Biochemist: How does a nanobody grip a row of strands where greasy side chains lie among acids and bases? It has to cover the first while finding partners or water for the rest. That is the problem with this Tat pathway signal sequence domain protein from Alphaproteobacteria.

The target is: MSWASAKAAEAPAKIGVELNRLEDQGGSCRAYLVISNPGSAEYSGFALDLVVFDRGGTIMRRLAVDVAPVRPSKTSVKVFDIPETTCGTIGSILVNDVIHCRNANGDVAECIDRLSTSSKLQVSLLK

The starting nanobody is: QVQLVESGGGLVQAGGSLRLSCAASGSTLSINSVGWYRQAPGKQRELVAAIFASGGTYYADSVKGRFTLSRDNAKNTVYLQMNSLKPEDTAVYYCNVLSPLSYWGQGTQVTVSS

In silico complex, binder last:
């Protein structure tokens, strides 16, 4: 006798965070994140704690970016400057935590598990 | 683009208080998430507090209970009230929007003497 599958439910689609472009701005490095939401989730707050590593793996900068609003079936671009940084010195960027995560029902727990990361660049975007 | 100017820094004895201001031009701050960062000599810039467009606040553990954010939409300004200051709070303090793109300003110096 075969047992019925206990795992028929599909996990919610994740929010994609893609490091798409780094652009030198005369003493700062401008970063472009492409935020993709293929599903129906909606967030009015989704703030990322970002840690920037140099090519040797040493932390060089840390900053927050709020990628909200995140709308259903929508892709958006968020742009921010990393201060006092030449883009070529960056080795990788870590999404260390989601420090604010909110939907229509209120605060949302464990939002680090609701995103996935990728990069179009040699610089990795880690989770 | 949002242009932000920090002010309100100064010299204060340990245990004292200061209120920093982050005033905006070019756009309204009421629709933005705003962060306060600090950078001590020889250290990396760190986020210490944020007030979010969706509502709510964030405080780093090192300042939680001592620092309080507020927003005055009529003045297009975010305030950081810093109480019970310690020498470890000595730094240049910067504000910036968390999105959309802004420029980093010159910051405001806070010096806490023992």
């Amino acid at each position: 006798m075969s047992w019925a599958s206990a795992k028929a439910a599909e996990a919610p689609a994740k929010i994609g965070v893609e490091l798409n472009r780094l652009e030198d701005q005369g003493g700062s490095c401008r970063a472009y994140l492409v935020i993709s939401n293929p599903g129906s989730a909606e967030y009015s707050g989704f703030a990322l704690d970002l840690v920037v590593f140099d090519r040797g793996g040493t932390i060089m900068r840390r900053l927050a970016v709020d990628v909200a609003p995140v709308r259903p079936s929508k892709t958006s671009v968020k742009v921010f400057d990393i201060p006092e940084t030449t883009c070529g010195t960056i080795g990788s960027i870590l999404v260390n935590d989601v420090i604010h995560c909110r939907n229509a029902n209120g605060d949302v727990a464990e939002c680090i598990d609701r995103l996935s990361t990728s990069s179009k660049l040699q610089v990795s975007l880690l989770k | 683009q949002v242009q932000l100017v920090e002010s309100g820094g100064g010299l204060v004895q340990a245990g004292g208080s200061l209120r920093l201001s982050c005033a905006a031009s070019g756009s309204t701050l009421s629709i933005n998430s705003v962060g306060w960062y600090r950078q001590a000599p020889g250290k990396q810039r760190e986020l210490v507090a944020a007030i979010f467009a969706s509502g709510g606040t964030y405080y780093a553990d090192s300042v939680k209970g001592r620092f309080t954010l507020s927003r005055d939409n009529a003045k297009n300004t975010v305030y950081l009230q810093m109480n019970s200051l310690k020498p470890e709070d000595t730094a240049v303090y910067y504000c910036n929007v968390l999105s959309p793109l802004s420029y980093w300003g010159q910051g405001t110096q806070v010096t806490v003497s023992s």

Structural biologist: Numbering is sequential along each chain, with no antibody scheme. Every structure and binding change here comes from a computed prediction of the variant's interface, and none is measured.

Biochemist: The starting nanobody is our working design. What does S54D do?

Structural biologist: Binder S54, in CDR2, lies against target S44 and hydrogen-bonds to target H100. The edit is predicted to diminish binding sharply. No reliable pose emerges, so I can't say how the added charge is accommodated.

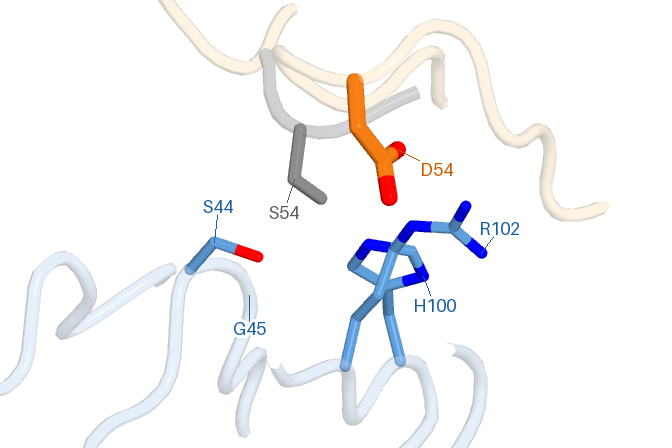
S54D overlaid on the earlier pose near target S44, H100 and R102, with the old side chain gray, the new one orange and target residues blue. Dashes in these pictures mark polar contacts in a single prediction; the description keeps to bonds found in a majority of the models.

Biochemist: And S54D/Y58F/P100G?

Structural biologist: Besides S54, this changes binder Y58, which rests on target I99, and CDR3's P100, which grazes target V79. It comes out far behind in the prediction, with its placement uncertain. Removing a hydroxyl and loosening the loop fail to rescue the aspartate.

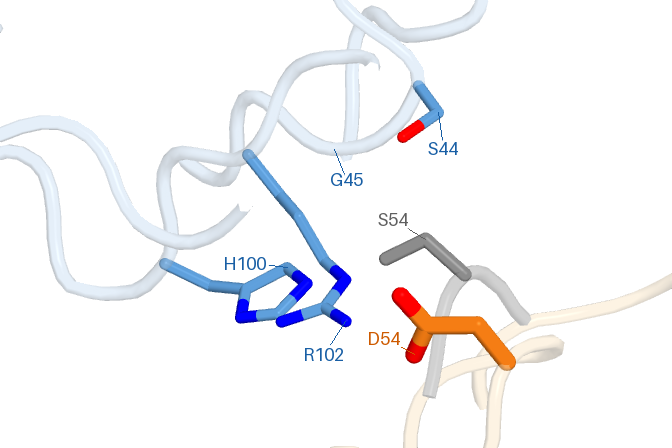
S54D overlaid on the earlier pose, beside target S44, H100 and R102.

Biochemist: What about S54T/Y58K/L98H?

Structural biologist: The two CDR2 sites are joined by CDR3's L98, which covers target A64, V65 and D66 and pairs backbones with D66. Predicted affinity is much lower, and the docking is unresolved. Polar replacements may spoil nonpolar contacts, but no single edit can be blamed.

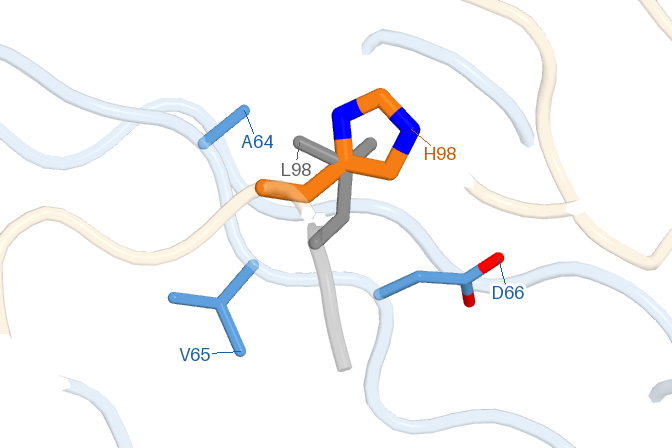
L98H overlaid on the earlier pose, with target A64, V65 and D66.

Biochemist: Suppose the edit is S54M.

Structural biologist: That gives up the hydroxyl bonded to target H100, and is predicted to be strongly deleterious. The model cannot place this nanobody with confidence. A long, nonpolar chain is probably a poor match for that polar spot.

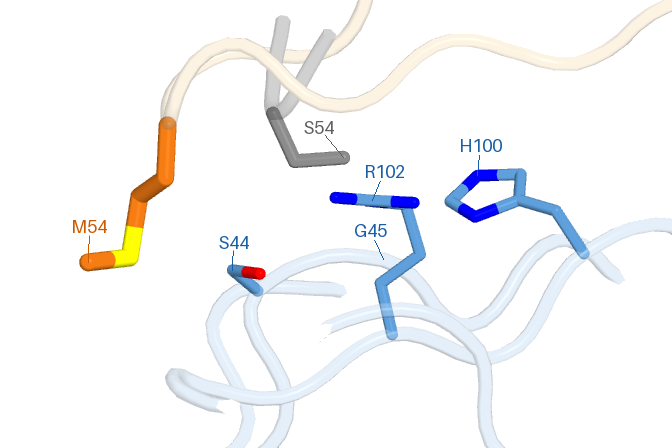
S54M near target S44, H100 and R102.

Biochemist: How does L101F fare?

Structural biologist: Binder L101, in CDR3, nestles against target R30, V79, F80 and D81. Phenylalanine is expected to reduce affinity greatly. There is no trustworthy pose, but since both residues are hydrophobic, I suspect the ring's size or shape.

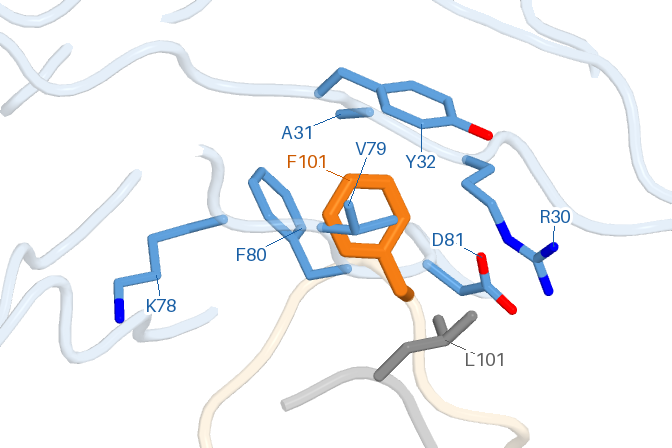
L101F overlaid on the earlier pose, among target R30, V79, F80 and D81.

Biochemist: And F52L?

Structural biologist: The ring of binder F52, in CDR2, lies on target A47 and H100. Leucine falls far behind in the prediction and leaves the binding mode unclear. A flat aromatic face may cover those residues in a way a branched chain cannot.

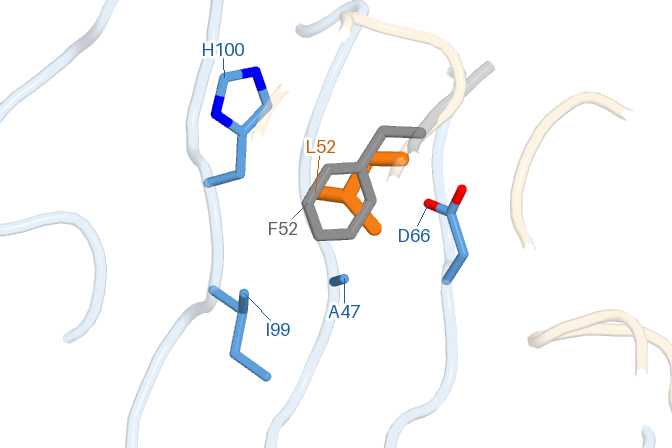
F52L beside target A47 and H100.

Biochemist: What happens with F52H/S54E/S99Y?

Structural biologist: This alters both binder residues touching target H100, plus CDR3's S99, which only brushes target D66 and K78. Predicted affinity drops steeply, with no dependable structure. Histidine may be too small and polar to replace phenylalanine, though the other edits confound that reading.

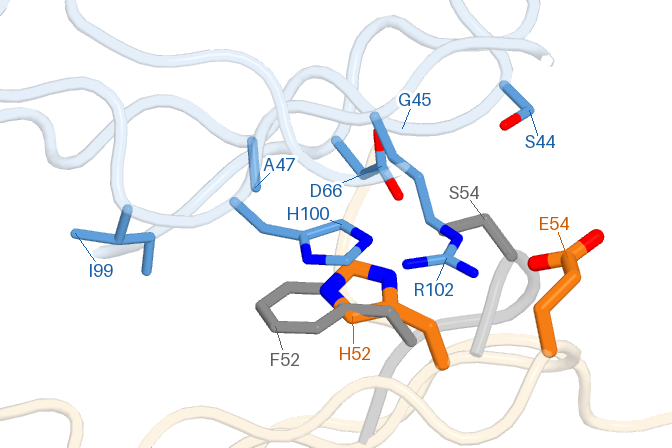
S54E and F52H overlaid on the earlier pose, near target S44, A47, H100 and R102.

Biochemist: And a round with F52E/Y58R/S99R?

Structural biologist: Charges replace the binder's rings on target A47, H100 and I99, and its serine near target D66. The set is predicted to diminish binding severely. No convincing complex forms, plausibly because two packing surfaces go at once.

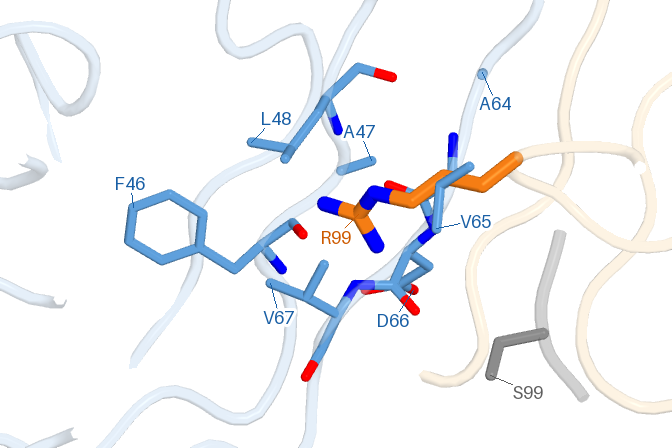
S99R overlaid on the earlier pose, with target A64, V65 and D66.

Biochemist: What does T28I/S54D/P100A give?

Structural biologist: Binder T28, in CDR1, has no lasting target contact, S54 bonds to target H100, and P100 skims target V79. The combination comes out ahead in the prediction and becomes the working design. Binder D54 now packs against and hydrogen-bonds to both target S44 and H100. Binder I28 makes no steady contact, and A100 still only skims. Some packing is lost: binder R45 on target P83, and binder L98 on target V65 and D66.

Biochemist: Yet S54D alone was predicted to be deleterious.

Structural biologist: So its effect seems to depend on its company. Replacing proline might let CDR3 settle differently, but nothing separates that from T28I.

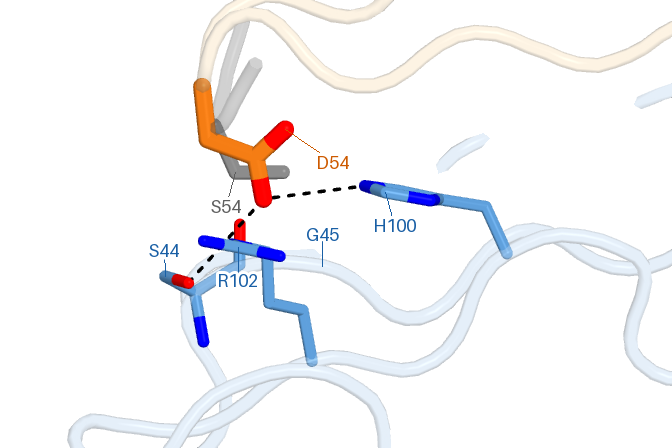
S54D with target S44, G45, H100 and R102.

Biochemist: From that working design, what about F52S?

Structural biologist: It removes the ring covering target A47 and H100, and is expected to reduce affinity heavily. The pose becomes uncertain. As with leucine, the likely cause is loss of the broad aromatic surface.

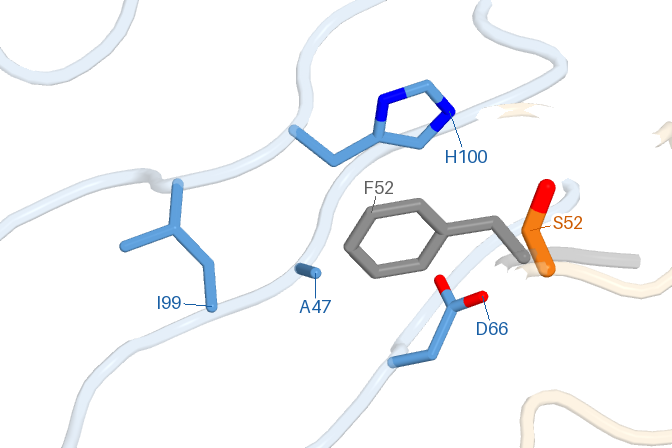
F52S overlaid on the earlier pose, near target A47 and H100.

Biochemist: And L98A?

Structural biologist: Binder L98 now touches target A64 and keeps its backbone bond to target D66. With alanine, predicted affinity is lower, though the drop is less severe than the earlier ones. The backbone bond survives, but the A64 packing goes, as does binder D54's bond to target S44. Binder F52 and the backbone of A53 gain contacts with target D66, apparently too little to make up for the leucine.

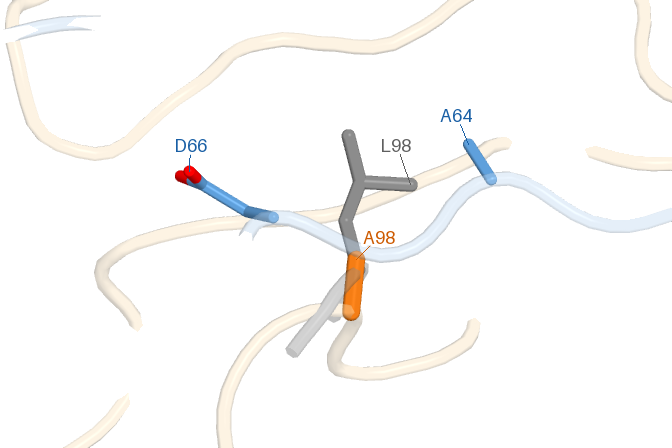
L98A with target A64 and D66.

Biochemist: What does D54E do?

Structural biologist: Binder D54 bonds to target S44 and H100, and glutamate keeps its charge while adding one methylene. That is predicted to be highly deleterious. The nanobody docks differently, with E54 against target V65 and D66 and bonded to the latter's backbone. Reach therefore seems to matter at the original spot.

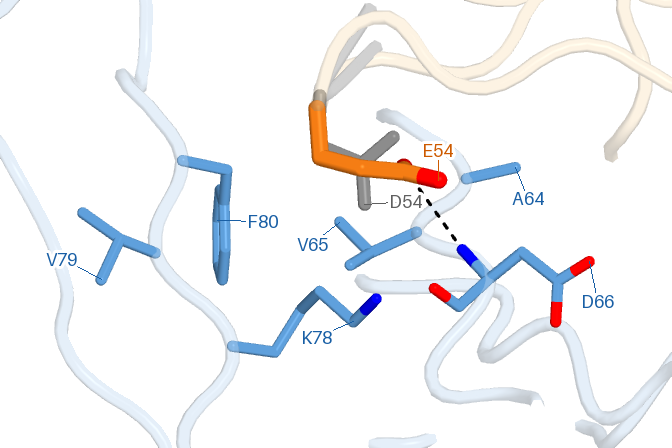
D54E with the old binder laid onto the new pose, near target V65 and D66.

Biochemist: How about D54S/L98Y/L101V?

Structural biologist: These affect the binder's bonds to target S44 and H100, its leucine on target A64, and its leucine on target R30, V79 and F80. The variant lands far behind in the prediction, without a credible pose. Serine is tolerated in the starting design, so I suspect the reshaped CDR3 side chains, but cannot separate the edits.

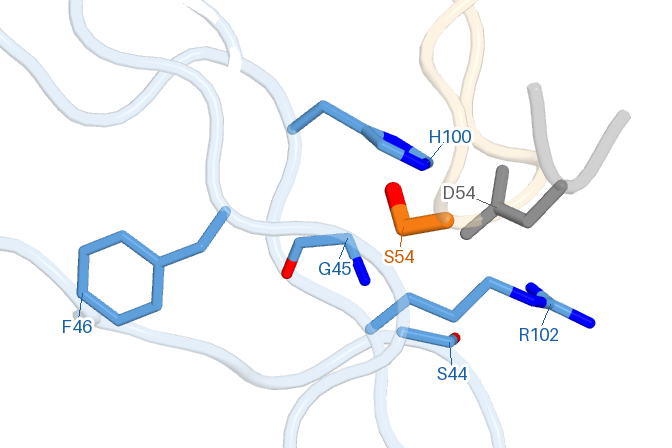
D54S overlaid on the earlier pose, beside target S44, H100 and R102.

Biochemist: And S33W/S99K/L101Q?

Structural biologist: Binder S33, in CDR1, hydrogen-bonds to target D66, S99 brushes target D66 and K78, and L101 sits on the patch around target V79. Predicted affinity is far lower. In a changed pose, binder W33 lies on target A64 and I99, while K99 and Q101 just reach target R62. Bulk at 33 or polarity at 101 could each disrupt the original fit.

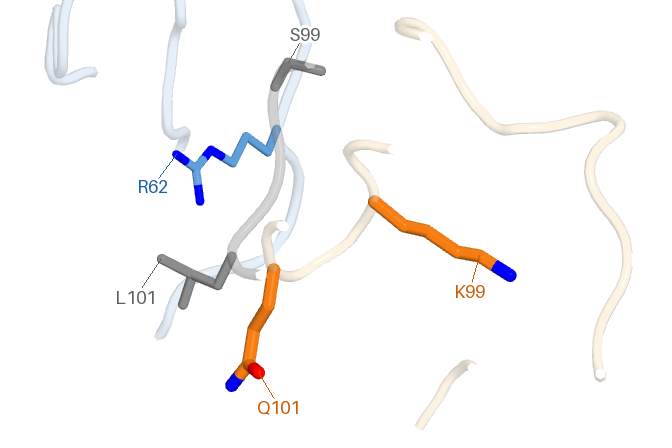
L101Q and S99K with the old binder laid onto the new pose, near target R62.

Biochemist: What about A53S?

Structural biologist: Binder A53, in CDR2, makes no steady contact with the target. The edit is predicted to boost binding and joins the working design. Serine makes no steady contact either, but binder Q1 gains a hydrogen bond to target R30, and binder L101 regains packing on target D81. The effect looks indirect, and the contacts don't reveal how it arises.

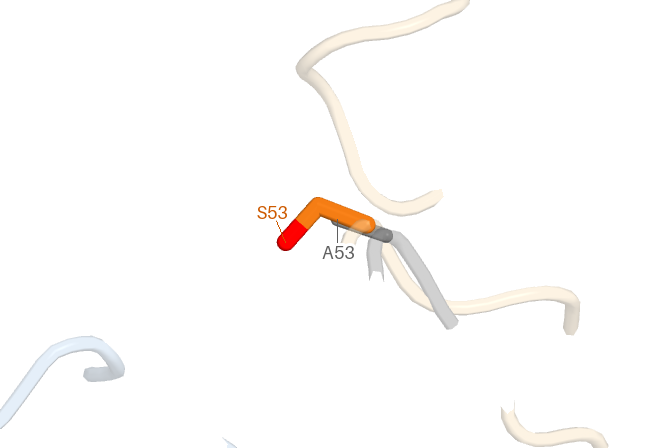
A53S, with no target residue close enough to be drawn.

Biochemist: Which design is best overall?

Structural biologist: The one carrying T28I/A53S/S54D/P100A. Its predicted affinity is much higher than the start's, and its interface is modelled with confidence. Here binder D54 bonds to target H100 and forms a salt bridge with target R102, while S99 packs against target D66.

Its sequence is: QVQLVESGGGLVQAGGSLRLSCAASGSILSINSVGWYRQAPGKQRELVAAIFSDGGTYYADSVKGRFTLSRDNAKNTVYLQMNSLKPEDTAVYYCNVLSALSYWGQGTQVTVSS

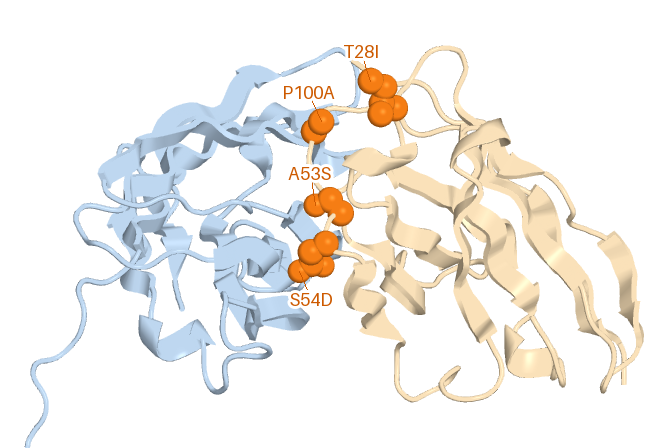
The whole final complex, with the target pale blue, the binder pale orange and side chains that differ from the start as orange spheres.

Biochemist: So what does this target want from a binder?

Structural biologist: The predictions favor phenylalanine at binder position 52, over target A47 and H100, and leucines at 98 and 101, on target A64 and the patch around V79 and F80. Position 54 suits a short polar residue beside target H100 and R102, with aspartate favored only in designs that also carry T28I/P100A. Serine is preferred to alanine at 53.

The best design also keeps binder S33 bonded to target D66 and Y58 on target I99, though both were edited only in combinations. Its framework contributes through contacts never tested by an edit: Q1 with target R30, Y37 with target L63 and A64, R45 with target E84, and W104 with target P83.

The predictions argue against losing the ring at binder 52, placing long side chains at 54, trimming 98 to alanine or enlarging 101 to phenylalanine.